# Antibody Fv variants against a winged helix-turn-helix regulator

The target is a winged helix-turn-helix transcriptional regulator from Puniceicoccales, possibly one domain of it: MEHLTIDEEDLARCLWTIGDVTRLRILELLPGSPDCSEGKNVSQIADELDLKQSTVSNHLARMRTLGIVRHTKQCRDVYYWIDPERAEQIEAQLRKALKLG

The starting Fv, with heavy (HC) and light (LC) chains each numbered sequentially: VH: QVQLVQSGAEVKETGESLNISCKVSGNSFTDYWISWVRQMPGNGLEWMGRIYPDNSKTNYRPSFQGHVTISADKSTSTAYLQWRSLKASDTAMYYCAREIDLGPGDPNANNSFEIWGQGTMVTVSS VL: EIVMTQSPLTLPVTPGAPASISCRSSQSKVDSSAGDFLDWYLQKPGQSPQLLIYLLFFRASGVPDRFSGSGSGTDFTLKISRVEAEDVGVYYCMQHFDGYDFGQGTRLEIK

All structures and binding changes here are computational predictions, not experimental observations.

## Variant 1

HC Pro104Gly + HC Asn108Phe + LC Phe58Asp + LC Phe97Trp is a predicted improvement on the starting design.

In CDR-L2, LC Asp58 trades packing on target Arg13, Thr65 and Leu66 for salt bridges to Arg13 and Arg62, a natural match for this basic patch. In CDR-L3, LC Trp97 keeps the contacts with target Thr55, Asn58 and His59 and adds packing on Asn58. In CDR-H3, HC Phe108 gives up a hydrogen bond to target Gln53 to rest on Ser54, while HC Gly104, like the proline, only grazes the target. No edit can be credited alone, and all four carry forward as the incumbent.

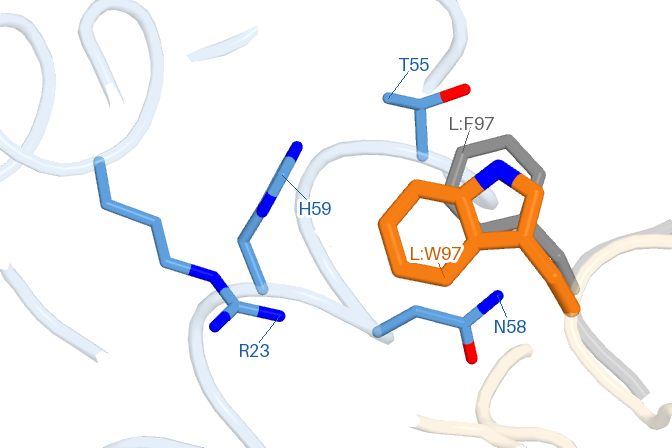
LC Phe97Trp near target Thr55, Asn58 and His59, with the old side chain gray, the new one orange and target residues blue. Here and below, any dashes link polar atoms that lie close in one sampled model; the text counts only contacts that most of the models share.

## Variant 2

For HC Gly103Tyr + HC Asp106Asn, we'd expect binding to be far weaker than the incumbent's.

The complex cannot be modelled with confidence, so there are no new contacts to read. In the incumbent's CDR-H3, HC Gly103 lies just off target Ala61, Arg64 and Tyr80, and HC Asp106 hydrogen-bonds to target Ser57. Crowding by the tyrosine or loss of the carboxylate could be responsible.

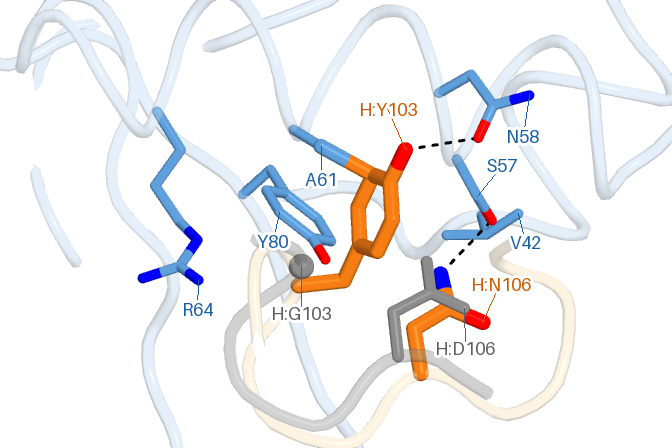
HC Gly103Tyr + HC Asp106Asn with target Ser57, Ala61, Arg64 and Tyr80.

## Variant 3

For HC Asn110Leu + LC Asp58Val, the model expects binding to fall sharply.

HC Leu110, in CDR-H3, loses the backbone hydrogen bond to target Asn58. LC Val58 cannot form the salt bridges to target Arg13 and Arg62. Both edits put hydrocarbon against polar partners, and either could be costly.

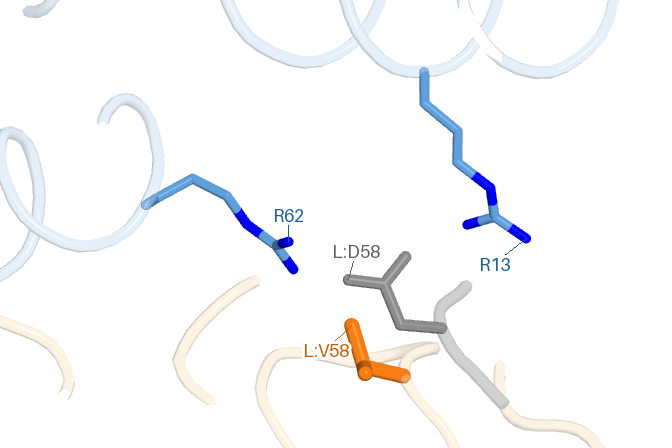
LC Asp58Val with target Arg13 and Arg62.

## Variant 4

Consider LC Asp36Ala + LC Phe37Tyr, which is predicted to worsen binding greatly.

In CDR-L1, LC Ala36 still lies against target Trp16 but forfeits the salt bridges to Arg23 and Arg62. LC Tyr37 gains a hydrogen bond to the backbone of target Asn58 and stops packing on Arg62. The new bond seems poor compensation for removing an acid from between arginines.

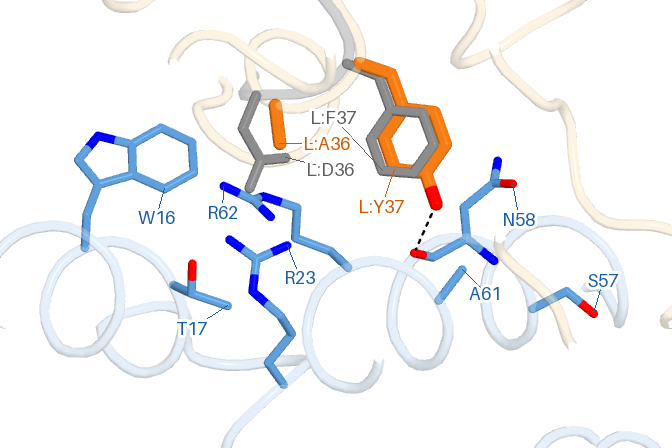
LC Asp36Ala + LC Phe37Tyr with target Trp16, Arg23, Asn58 and Arg62.

## Variant 5

Checked computationally, HC Lys57Tyr + HC Asn110Thr looks like an upgrade.

HC Thr110 keeps the backbone hydrogen bond to target Asn58 and adds a further hydrogen bond to that residue, which suits a short hydroxyl side chain. HC position 57, in CDR-H2, makes no lasting target contact as lysine or tyrosine. The threonine is the more visible explanation, though it is not tested alone. Both edits join the incumbent.

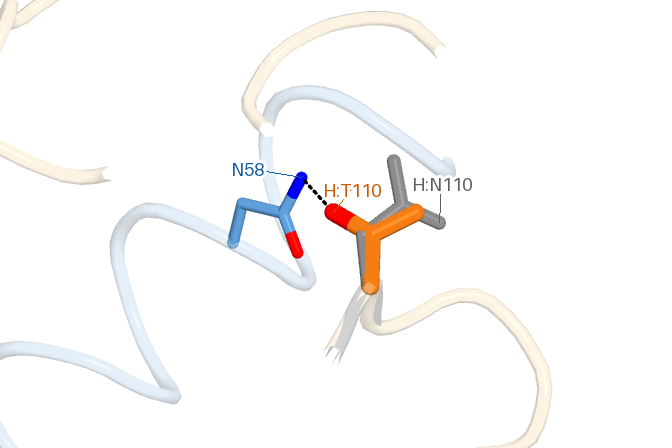
HC Asn110Thr with target Asn58.

## Variant 6

Applied to the incumbent, LC Asp58Pro + LC Trp97Leu strongly disfavors predicted binding.

LC Pro58 abandons the salt bridges to target Arg13 and Arg62 and may also constrain CDR-L2. LC Leu97 holds on to target Asn58 but no longer covers His59, as the broad indole did. New contacts elsewhere, including HC Asp106 with target Tyr80, do not rescue the pair.

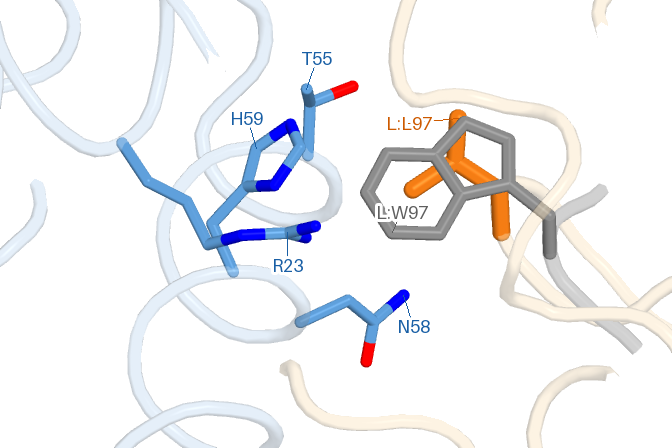
LC Trp97Leu with target Thr55, Asn58 and His59.

## Variant 7

HC Asp106Tyr + LC Leu55Arg is a large predicted regression from the incumbent.

HC Tyr106 loses the hydrogen bond to target Ser57 and merely brushes Tyr80. In CDR-L2, LC Arg55 still packs on target Arg62, but drops the backbone bond to it and the packing on Thr65. It also brings a positive charge close to target Arg13, which is probably repulsive. The backbone bonds from HC Asp101 and HC Leu102 to target Arg64 disappear too.

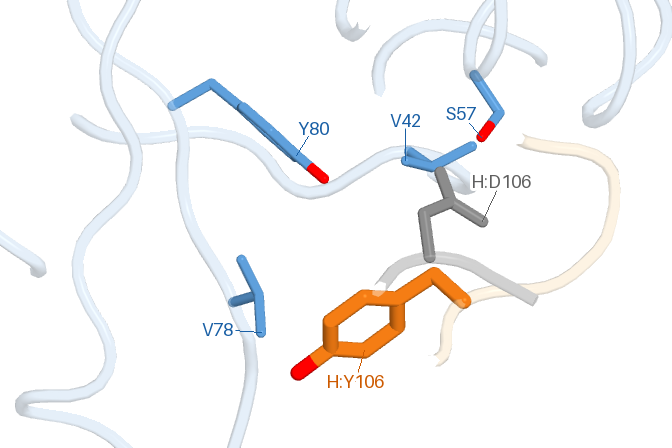
HC Asp106Tyr with target Ser57 and Tyr80.

## Variant 8

For HC Phe108His + LC Asp58Leu, we'd expect much weaker binding than the incumbent's.

HC His108 keeps the packing on target Ser54 and adds packing and a hydrogen bond with Gln53, so its own contacts show no loss. LC Leu58 rests against target Arg13 without either salt bridge. The missing charge is the likelier cause, in line with the valine and proline variants.

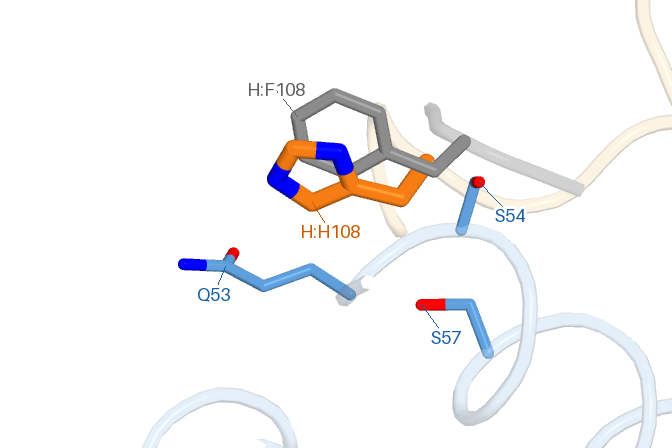
HC Phe108His with target Gln53 and Ser54.

## Variant 9

For HC Gly103Ile + HC Asp106Ser + LC Leu55Trp + LC Arg59Lys, the model expects binding to drop steeply.

HC Ile103 gains no packing for its bulk, and HC Ser106 does not reproduce the hydrogen bond to target Ser57. LC Trp55 keeps only the packing on target Arg62, losing the backbone bond and the contact with Thr65. In CDR-L2, LC Lys59 retains the charge but not the salt bridge to target Glu9, perhaps for lack of arginine's reach. The blame cannot be divided among these losses.

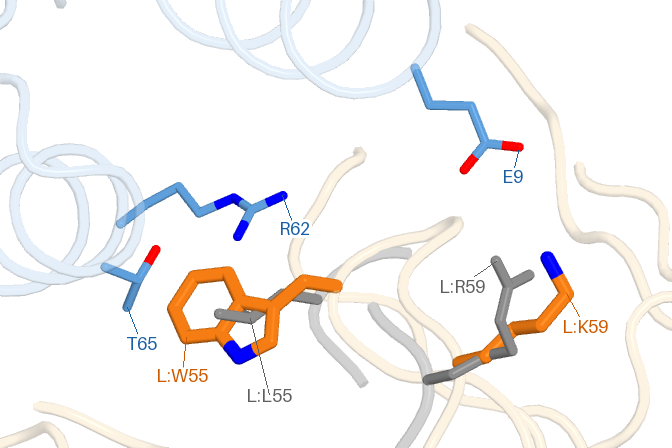
LC Leu55Trp + LC Arg59Lys with target Glu9, Arg62 and Thr65.

## Variant 10

Consider LC Phe37Tyr + LC Phe57Gln, which is expected to weaken binding.

This time LC Tyr37 keeps its packing on target Asn58 and Arg62 and hydrogen-bonds to the backbone of both. LC Gln57, in CDR-L2, gives up the ring that lay against target Arg13 and Trp16, and neighboring LC Asp58 loses its bridge to target Arg62. The contacts point to the glutamine. The milder drop than in variant 4 also suggests that removing LC Asp36 mattered there.

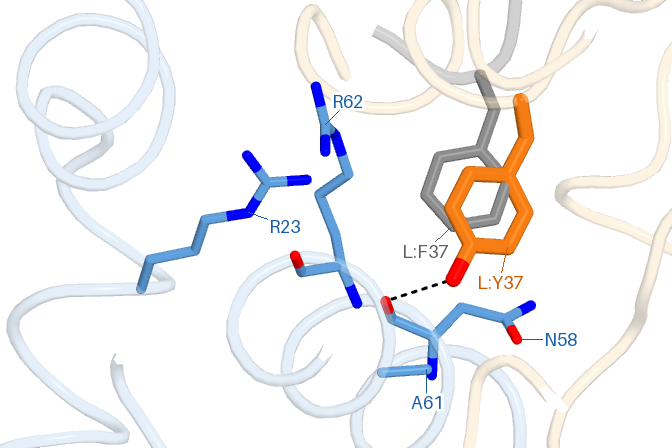
LC Phe37Tyr with target Asn58 and Arg62.

## Variant 11

Checked computationally, LC Gly35Glu + LC Asp58Ser looks like a major downgrade.

LC Glu35, in CDR-L1, finds no stable partner where the glycine skimmed target Trp16. LC Ser58 is polar but neutral, and the bridges to target Arg13 and Arg62 vanish. Polarity alone appears insufficient at this position, and an unpaired acid elsewhere seems no substitute.

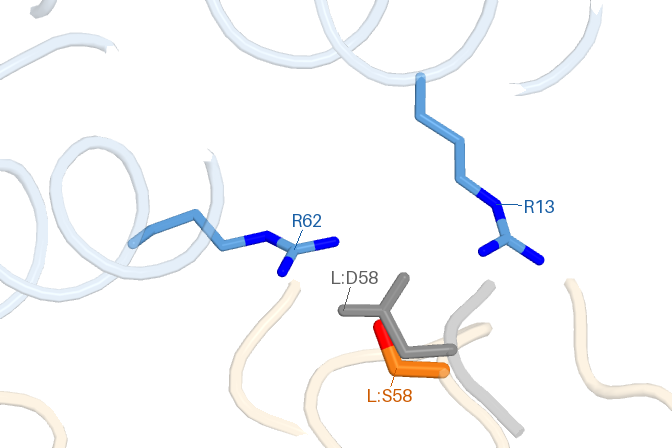
LC Asp58Ser with target Arg13 and Arg62.

## Variant 12

Applied to the incumbent, LC Ser32Tyr + LC Phe37Asn disfavors predicted binding.

In CDR-L1, LC Tyr32 comes only within glancing distance of target His59, where the serine had no lasting contact. LC Asn37 loses the packing on target Asn58 and Arg62 that both phenylalanine and, in variant 10, tyrosine provide. That surface seems to need a ring more than a small amide.

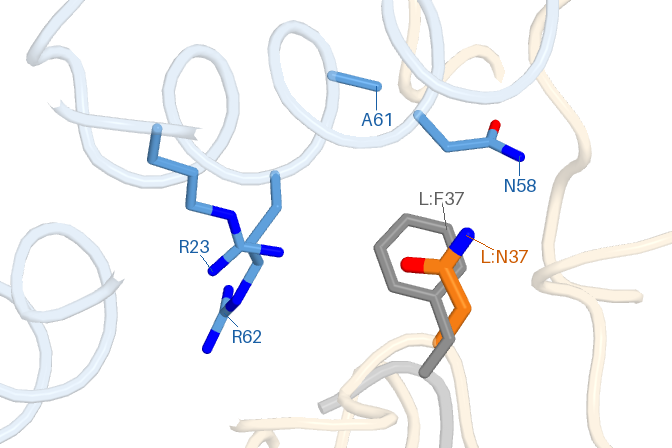
LC Phe37Asn with target Asn58 and Arg62.

## Variant 13

HC Leu102Phe + LC His96Leu is a predicted improvement on the incumbent.

In CDR-H3, HC Phe102 keeps the backbone bond to target Arg64 and extends its packing from Thr65 to Ala61. These small helical residues plausibly leave room for a flat ring. LC position 96, in CDR-L3, hardly engages target Asn58 before or after. Elsewhere, LC Ser32 gains contacts with target Thr22 and His59, and LC Ala34 with target Asp20, while LC Leu55 slips off target Thr65. The gain may therefore be partly indirect. Both edits carry forward.

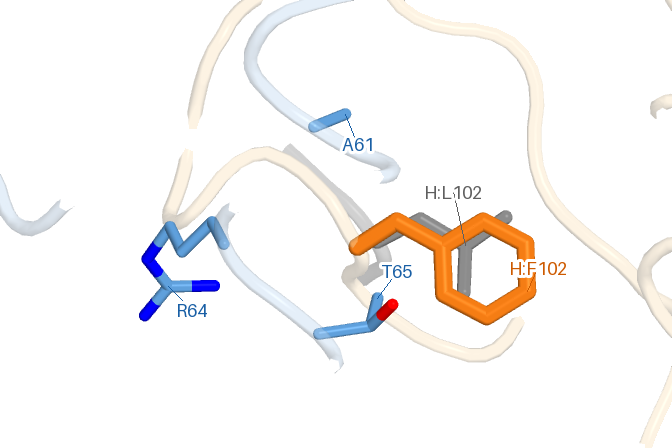
HC Leu102Phe with target Ala61, Arg64 and Thr65.

## Variant 14

For HC Phe102Val + LC Arg59Lys, we'd expect binding to be weaker than the incumbent's.

HC Val102 loses the packing on target Ala61 and Thr65, probably because it is too short, along with the backbone bond to Arg64. LC Lys59 again fails to pair with target Glu9. Both substitutions look conservative, yet each removes a specific interaction.

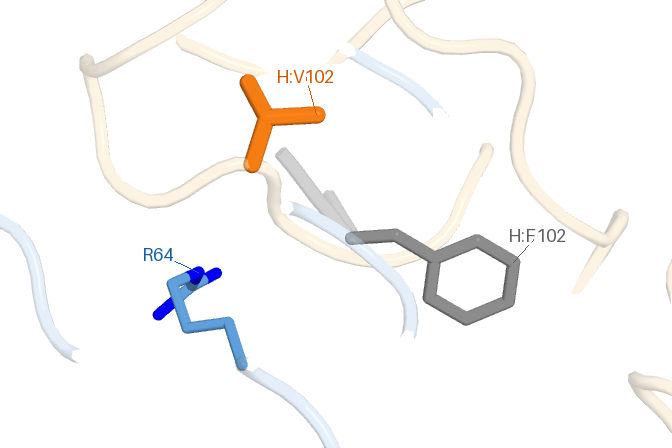
HC Phe102Val with target Arg64, the old binder laid onto the new pose.

## Variant 15

For HC Gly104Ser + LC Gly35Asp + LC Asp36Tyr + LC Leu55Ile, the model expects binding to fall a long way.

No reliable bound structure emerges, so the cause is uncertain. In the incumbent, the HC Gly104 backbone bonds to target Lys73, LC Gly35 lies near target Trp16, and LC Leu55 packs on target Arg62. LC Asp36 bridges target Arg23 and Arg62, making its removal a suspect, as in variant 4. Replacing the glycines could also distort their loops.

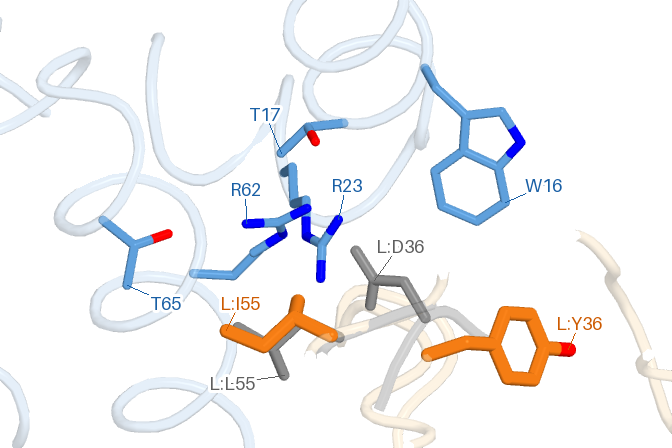
LC Asp36Tyr + LC Leu55Ile with target Trp16, Arg23, Arg62 and Thr65, the variant laid onto the earlier design's pose.

## Variant 16

Consider HC Phe102Asp + HC Asp106Tyr, which is predicted to worsen binding severely.

HC Asp102 forms a salt bridge with target Arg64, as does neighboring HC Asp101, but their backbone bonds to it and the packing on Ala61 and Thr65 are gone. HC Tyr106 leaves target Ser57 and settles on nothing else. New charge pairs apparently cannot offset these combined losses.

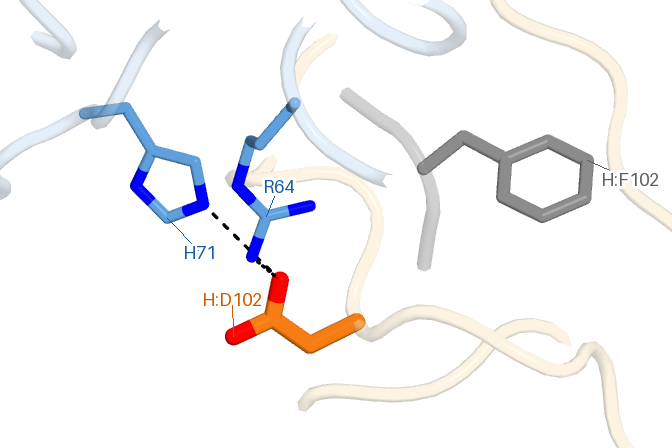
HC Phe102Asp with target Arg64 and His71, the old binder laid onto the new pose.

## Variant 17

Checked computationally, HC Asp106Asn + LC Phe57Tyr looks like a steep downgrade.

The binder's placement is too uncertain to reveal contacts. The edits alter the HC residue bonded to target Ser57 and add a hydroxyl to the LC ring on target Arg13 and Trp16. Variant 2 shares HC Asp106Asn and the same uncertainty, which casts suspicion on that edit without isolating it.

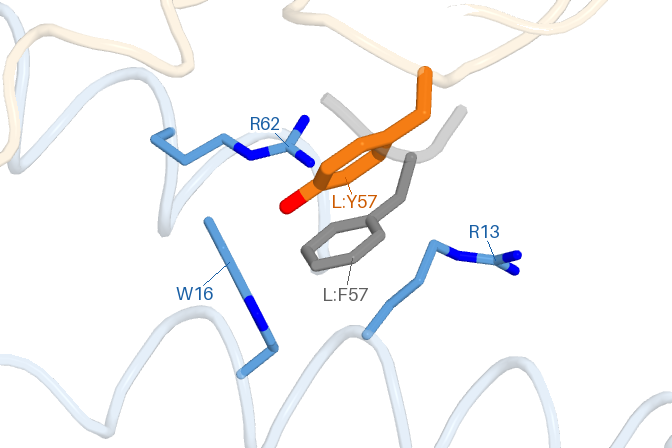
LC Phe57Tyr with target Arg13, Trp16 and Arg62.

## The final design

The best design is variant 13, with a confidently modelled interface and far better predicted binding than the start. It carries HC Lys57Tyr + HC Leu102Phe + HC Pro104Gly + HC Asn108Phe + HC Asn110Thr + LC Phe58Asp + LC His96Leu + LC Phe97Trp.

Its sequence: VH: QVQLVQSGAEVKETGESLNISCKVSGNSFTDYWISWVRQMPGNGLEWMGRIYPDNSYTNYRPSFQGHVTISADKSTSTAYLQWRSLKASDTAMYYCAREIDFGGGDPFATNSFEIWGQGTMVTVSS VL: EIVMTQSPLTLPVTPGAPASISCRSSQSKVDSSAGDFLDWYLQKPGQSPQLLIYLLFDRASGVPDRFSGSGSGTDFTLKISRVEAEDVGVYYCMQLWDGYDFGQGTRLEIK

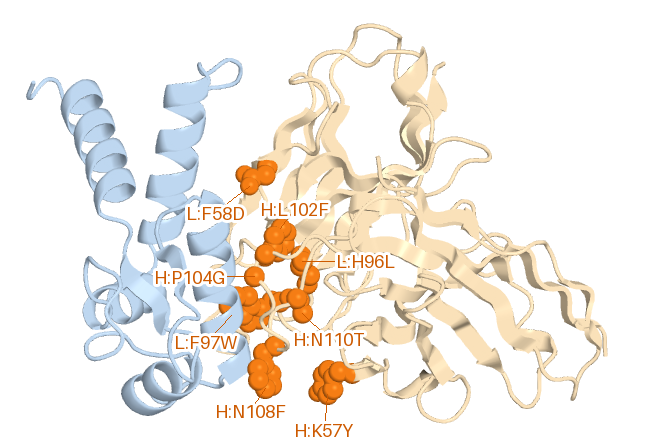
The final complex, with the target pale blue, the binder pale orange and side chains that differ from the start as orange spheres.

## What this target wants

The predictions favor well-placed acids: LC Asp36 against target Arg23 and Arg62, LC Asp58 against target Arg13 and Arg62, and HC Asp106 bonded to target Ser57. Every variant that replaces one of these aspartates fares far worse, though always with other edits present. Opposite target Glu9, LC Arg59 is preferred to lysine.

They also favor aromatic rings along the target's helices: HC Phe102 on Ala61 and Thr65, LC Phe37 on Asn58 and Arg62, LC Phe57 on Arg13 and Trp16, and LC Trp97 on Thr55, Asn58 and His59. A small hydrogen-bonding side chain, HC Thr110, suits target Asn58.

The modelled results argue against positive charge near target Arg13, bulk at HC Gly103, replacing LC Leu55, and extra acids that find no partner or displace packing. Since no edit is tested alone, the best-supported preferences are those that recur across variants, above all LC Asp58 and HC Asp106.